# Reading a nanobody interface, one mutant at a time

The starting design is a nanobody modelled against a nucleotidyltransferase domain from Archaeoglobales.

Target: MIYQPALSETKRAAIDEFVRELMKRYGERVKRVILFGSVARGDIHSESDIDVLIIGSLTLDDVIGISYPILLKYGELISPHIMSEEHYSMLKSRNSGFIKSVEREGIVLV

Starting nanobody: EVQLVESGGGVVQPGGSLRLSCVASRISISGSSMAWYRQTPGNQRDWLATIDVSGWTNYADSVKGRFTVSRDNAKNTVYLQMNSLRPEDTALYYCRDLFNSYWGQGTLVTVSS

Backbone model:
Amino acid sequence: MIYQPALSETKRAAIDEFVRELMKRYGERVKRVILFGSVARGDIHSESDIDVLIIGSLTLDDVIGISYPILLKYGELISPHIMSEEHYSMLKSRNSGFIKSVEREGIVLV
Amino acid sequence: EVQLVESGGGVVQPGGSLRLSCVASRISISGSSMAWYRQTPGNQRDWLATIDVSGWTNYADSVKGRFTVSRDNAKNTVYLQMNSLRPEDTALYYCRDLFNSYWGQGTLVTVSS
């Protein structure tokens, strides 16, 4: 295993707080939370967004209510992608390139 | 080099209990969010539980109420207490530092009569 740079303290704190608040407020409606994109691959730059897939019965407004205070606090933008479990399953059965990438490279947080 | 070593797996009857350990070397886990996963042949690794730096925990629905994750930072160790084991819990179990790419080799748990 080649050493990879660790996530910055602010990105780690932002992700931890996001997941904690999401599950505290909406845990009954969250089925899965998956970190993906450049952060999940280890292609980390200071300006990189934190891409998060949320599978559950939530609206974008629900999630922005959590991610916006985190942006203000840490300067870290969490970019949420939300879909129902049914939609996720449908995309998976169609061999969606996006779903394949998430399953190959993603870090399951929930 | 960084290593995570899982142990405590074995063969147990349904309804039984096991406690897994994950000992880290060459890194300190005190600043890390740690998680447990499991894998059956031909499938991707399934997330089970997370414990963050503050001790906050979260569990997959399939194990909630039966499994408990804990940490002992002084021993650089994370634990998974597994109770009320079922045959479908049979898998290779891994720990991970969530925000680094380090995996252990896994420890096998077999639940069978």

Numbering runs sequentially along each chain, without an antibody scheme. Every structure and binding effect described here is computed, not measured.

The nanobody's CDR1 and CDR2 face a target helix: G31 hydrogen-bonds to R12, S33 to D16, and W56 rests against V19, R20 and M23. In CDR3, F99 lies among target L7, R12, I15 and D16. Framework Y37 and W47 meet the target's C-terminal strand.

Each mutant is made from, and compared with, the baseline, meaning the best design so far. All substitutions are in the nanobody.

## Mutant 1

What do S32Y in CDR1 and S101I and Y102H in CDR3 do?

Result: Predicted affinity is lower. Of the original residues, only Y102 has a steady contact, with target Y3. The mutant cannot be placed reliably, leaving the cause open.

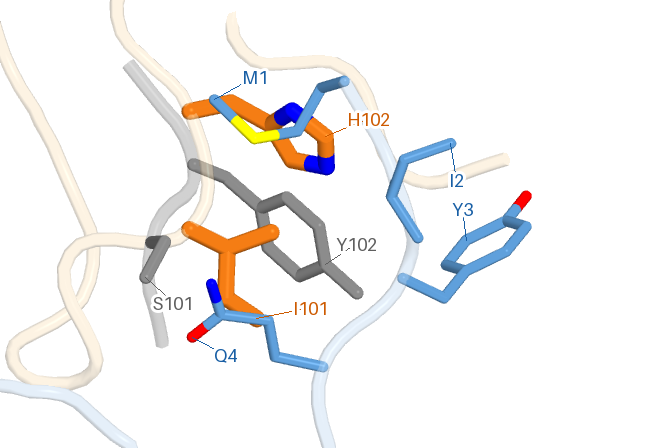
S101I and Y102H on the baseline pose near target Y3 and Q4, with old side chains gray, new ones orange and target residues blue. Only one of the repeated predictions is pictured each time, with dashes for its possible hydrogen bonds; some don't hold up in repeat predictions, and the text doesn't count them.

## Mutant 2

How do S33Q in CDR1 and F99E and S101N in CDR3 fare?

Result: The set is predicted to be damaging, and its pose is uncertain. Glutamate plausibly suits F99's site poorly, bringing negative charge beside target L7, I15 and acidic D16.

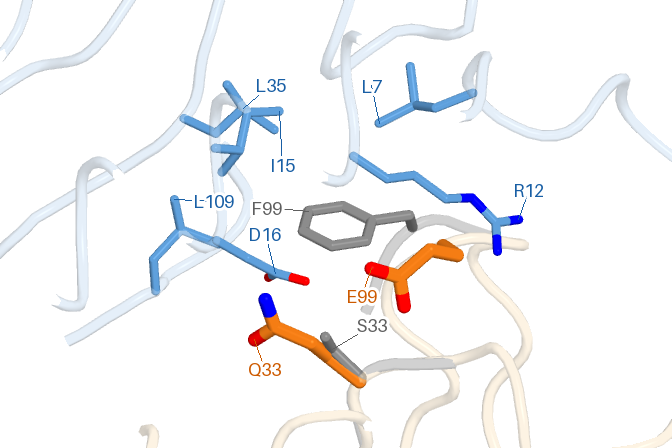
F99E and S33Q on the baseline pose, with target L7, I15 and D16.

## Mutant 3

What follows from N100W, S101W and Y102I in CDR3?

Result: Predicted affinity is lower. N100 only grazes target A6 and R12, and adjacent tryptophans may crowd the loop, but no dependable pose confirms this.

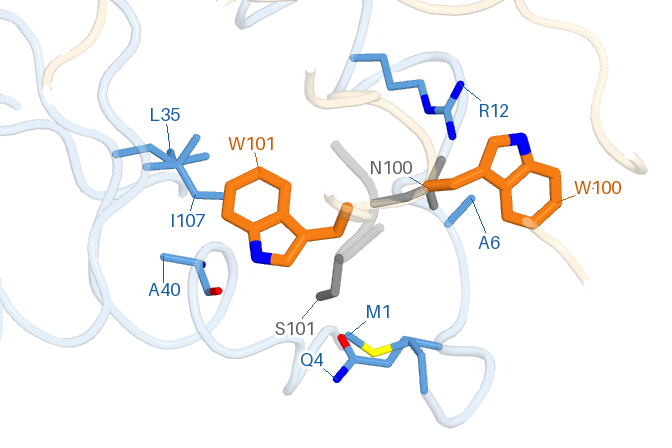
S101W and N100W on the baseline pose, with target Q4, A6 and R12.

## Mutant 4

What happens with D52T in CDR2 and L98N and S101N in CDR3?

Result: Predicted affinity is much higher, and this becomes the baseline. D52 pairs with target R20 but sits near like-charged D16; neutral threonine gives up the salt bridge and may relieve that repulsion. N98 keeps leucine's contact with target I107, while N101 makes no steady contact.

The pose shifts. Nanobody S33 and Y37 lose their hydrogen bonds, while T50 bonds to the target's V108 backbone and leans on L109. No single substitution can be credited.

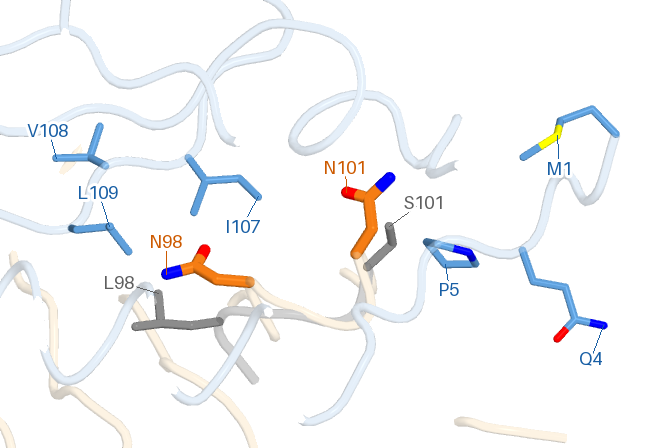
L98N and S101N, with target Q4, I107 and V108.

## Mutant 5

How do V53I and S54D in CDR2 and N98H in CDR3 compare?

Result: Together they are predicted to be damaging. I53 leans on target D16, and H98 still meets I107. Position 54 trades a hydrogen bond to D16 for a salt bridge with R20, probably at the cost of repelling D16.

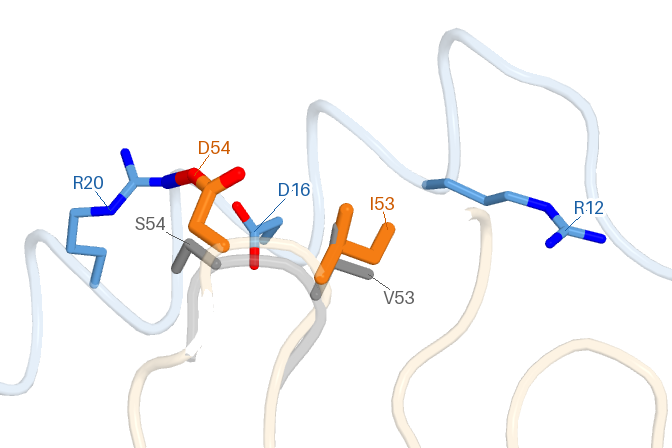
S54D and V53I, with target R12, D16 and R20.

## Mutant 6

What do S32W, W56Y and F99L, one in each CDR, bring?

Result: Predicted affinity is much lower. W32 reaches target R12, and position 56 moves from R20 to M23. L99 loses phenylalanine's contact with target L109 and its backbone bond to L7, suggesting that leucine underfills the site. Nanobody G31 and S54 also lose their bonds to the helix.

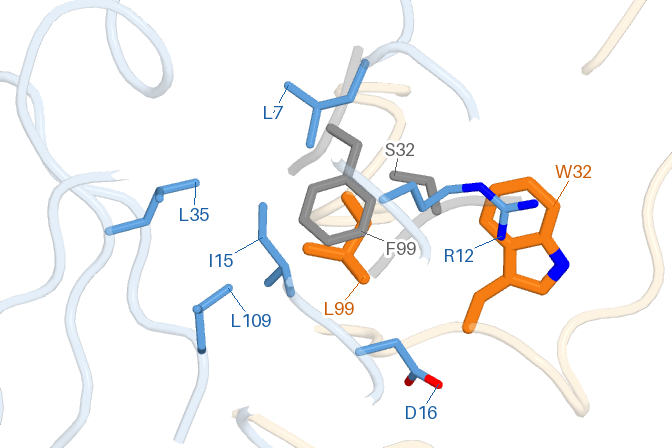
F99L and S32W, with target L7, R12 and L109.

## Mutant 7

What about S33N, Y59F and F99K, again spanning the CDRs?

Result: They are predicted to be strongly damaging, with no trustworthy pose. S33 and Y59 only skim the target, so the likeliest problem is lysine's charge among target L7, I15 and L109, beside positive R12.

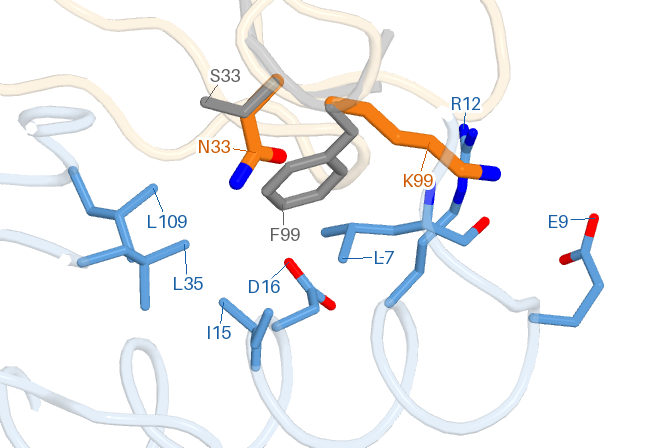
F99K and S33N on the baseline pose, with target R12, I15 and L109.

## Mutant 8

What does S33R in CDR1 do alone?

Result: Predicted affinity is much lower, and placement is uncertain. Serine brushes target L109, and a long, charged side chain may not fit this hydrophobic neighbourhood.

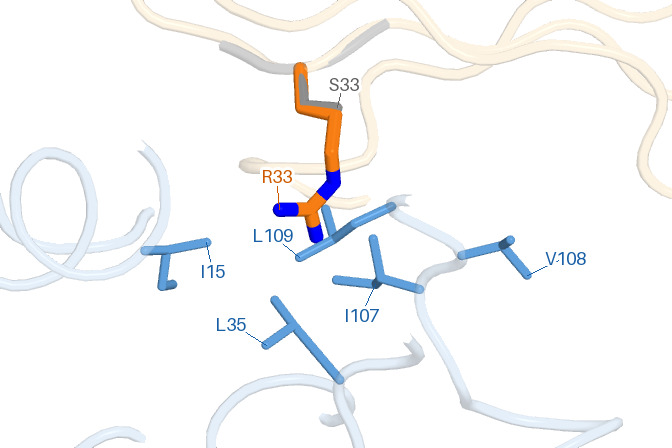
S33R on the baseline pose, with target I15, L35 and L109.

## Mutant 9

How does N100W in CDR3 fare alone?

Result: It is predicted to be highly damaging. Tryptophan spreads over target Y3, Q4, P5 and R12 but loses asparagine's hydrogen bond to R12. That bond seems to matter more than the added surface.

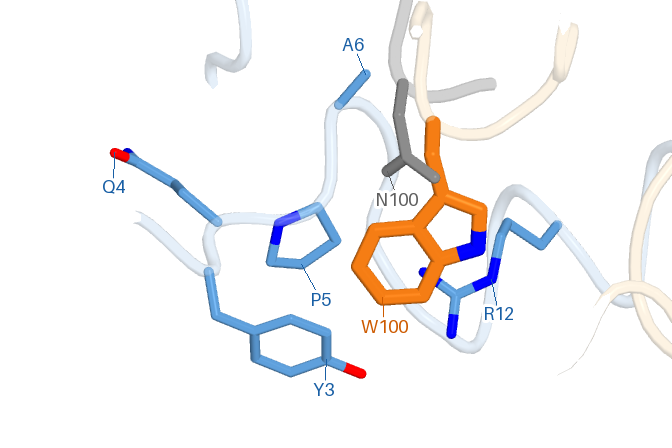
N100W, with target Y3, Q4, P5 and R12.

## Mutant 10

What is the effect of S54R in CDR2?

Result: Predicted affinity is far lower, and the pose is unresolved. Serine hydrogen-bonds to target D16. Arginine could in principle pair with that acid, but may be too bulky and too close to R20.

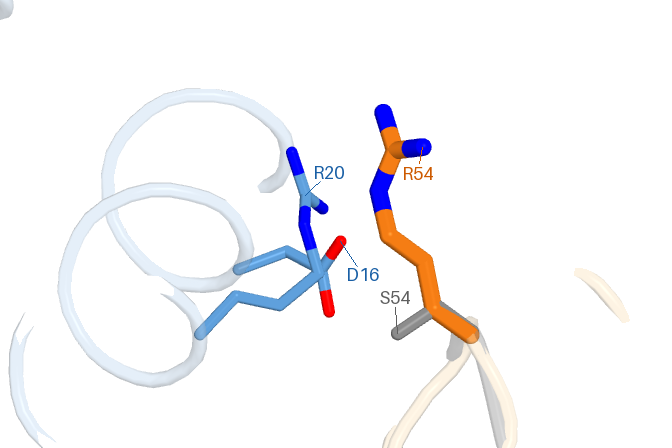
S54R on the baseline pose, with target D16 and R20.

## Mutant 11

What does R96S change at the base of CDR3?

Result: It is predicted to be strongly damaging, with no reliable placement. Arginine hydrogen-bonds to the target's G106 backbone, which serine is probably too short to reach.

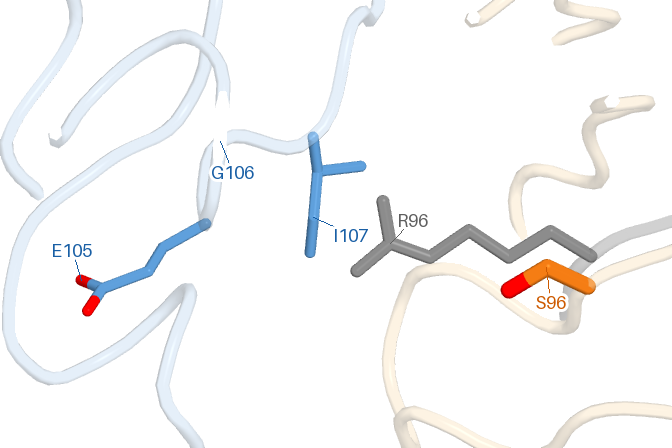
R96S, with target E105, G106 and I107.

## Mutant 12

How do S33G, S54I and F99W, one per CDR, combine?

Result: Predicted affinity is much lower. The nanobody docks differently: I54 leaves the helix for target I107, and W99 meets target R32, I55 and Y88. This says little about tryptophan in the original site.

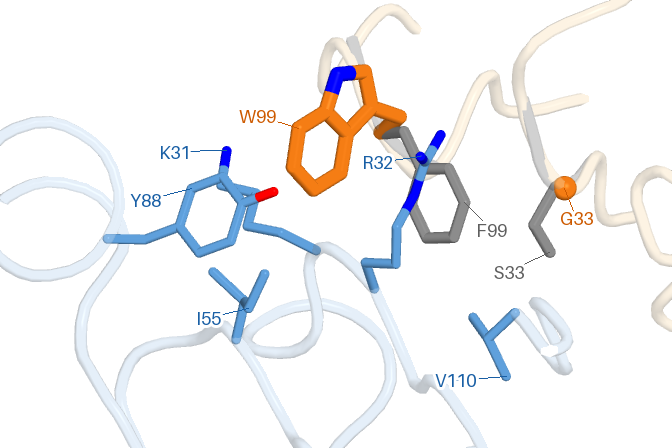
F99W and S33G with target R32, I55 and Y88, the baseline laid onto the mutant's pose.

## Mutant 13

What happens with S54L alone in CDR2?

Result: Predicted affinity is far lower, and no convincing pose emerges. Leucine cannot replace serine's side-chain bond to target D16. With arginine also unfavorable, this position appears to prefer something small and polar.

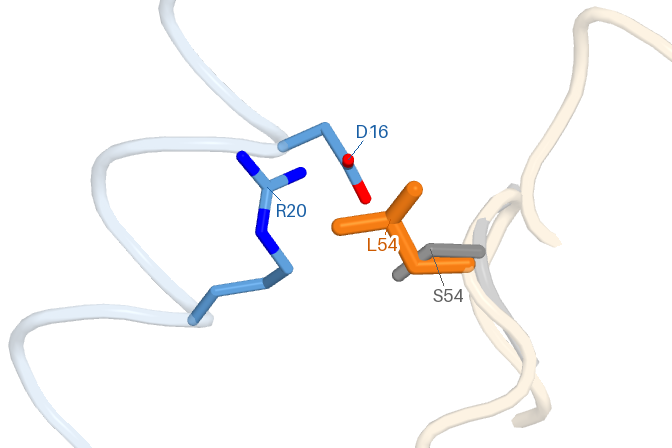
S54L on the baseline pose, with target D16 and R20.

## Mutant 14

What do T50L and W56H in CDR2 and N98D in CDR3 do?

Result: The trio is predicted to be very damaging, and its pose is uncertain. Leucine lacks the hydroxyl with which T50 can bond to target V108, and aspartate puts charge beside hydrophobic I107. Either could contribute.

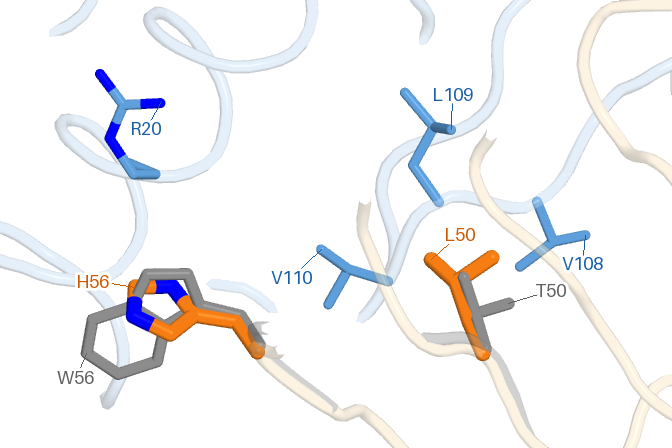
W56H and T50L on the baseline pose, with target R20, V108 and L109.

## Mutant 15

How do V53T and W56I in CDR2 and F99W in CDR3 fare?

Result: They are predicted to be advantageous and form the new baseline. T53 gains a hydrogen bond to target D16 as S54 loses its own, and I56 stays against R20. W99 keeps phenylalanine's contacts and extends to target L35 and I107. Fuller hydrophobic packing plausibly helps, though its share is not isolated.

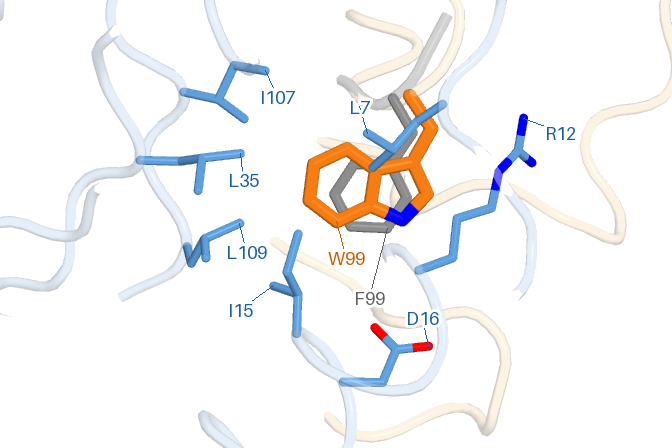
F99W, with target L7, I15, L35, I107 and L109.

## Mutant 16

What follows from T50N in CDR2 and R96L and N101D in CDR3?

Result: Predicted affinity is much lower, with no dependable pose. R96 and N101 touch the target only lightly here. Asparagine may fail to reproduce T50's fit against target V108 and L109, but the cause is unclear.

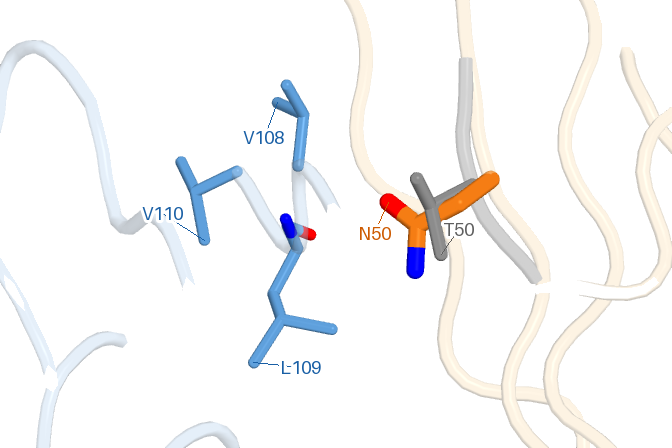
T50N on the baseline pose, with target V108, L109 and V110.

## Mutant 17

What about T50I and T53P in CDR2 with R96S in CDR3?

Result: The combination is predicted to be strongly damaging. I50 lies along the target strand without bonding to V108, P53 loses the bond to D16, and S96 makes no steady contact. The pose shifts, and W99 loses its hold on target L35 and its backbone bond to L7. New bonds from nanobody N58 and N98 apparently do not compensate.

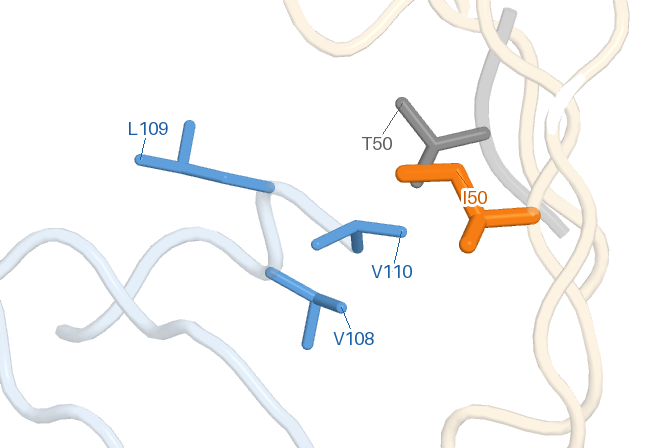
T50I, with target V108, L109 and V110.

## Mutant 18

What does N58S in CDR2 do alone?

Result: Predicted affinity is much higher, making this the baseline. Serine gives up a hydrogen bond to the target's L109 backbone but stays against V110, and T53 loses its bond to D16. Meanwhile I56 reaches target V19, and both Y59's backbone and framework D61 engage target R32. The smaller side chain may let this face settle closer.

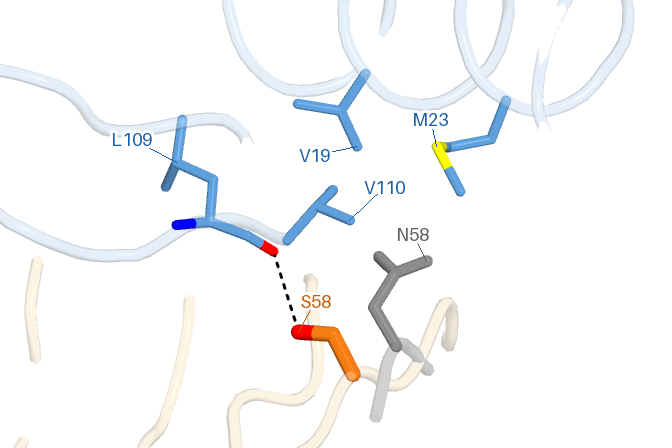
N58S, with target V19, L109 and V110.

## The resulting design

Mutant 18 is the best overall, with a confidently modelled interface and much higher predicted affinity than the start. It carries D52T, V53T, W56I, N58S, L98N, F99W and S101N.

Final nanobody: EVQLVESGGGVVQPGGSLRLSCVASRISISGSSMAWYRQTPGNQRDWLATITTSGITSYADSVKGRFTVSRDNAKNTVYLQMNSLRPEDTALYYCRDNWNNYWGQGTLVTVSS

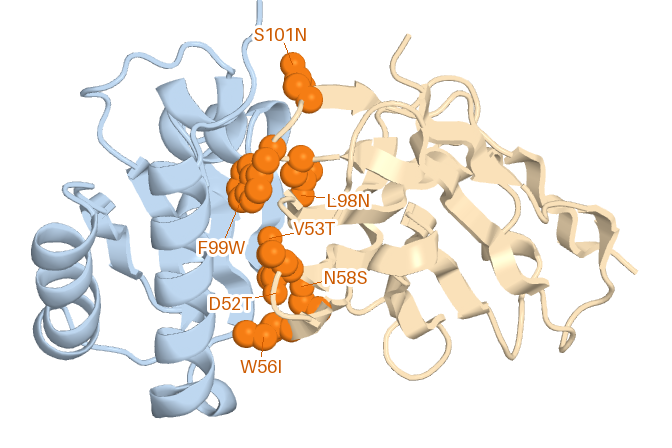
The whole final complex, with the target pale blue, the nanobody pale orange and side chains that differ from the start as orange spheres.

## What this target wants

The predictions favor a large aromatic residue at nanobody position 99, filling the site formed by target L7, R12, I15, L35, I107 and L109 while its backbone bonds to L7. Beside it, N100 supplies a hydrogen bond to target R12.

Along the target helix, they favor small, neutral, polar residues at nanobody positions 52 to 54, with S54 bonding to D16 in the final model, and a hydrophobic residue at 56 against V19 and R20.

Along the target's strands, they favor nanobody T50 bonding to the V108 backbone, R96 beside I107, a small serine at 58, and acidic D61 facing K31 and R32.

They disfavor arginine at nanobody position 33, arginine or leucine at 54, serine at 96 and tryptophan at 100. Less certainly, since these come only in combinations, they argue against charge at 99, acids near target D16 and replacing T50.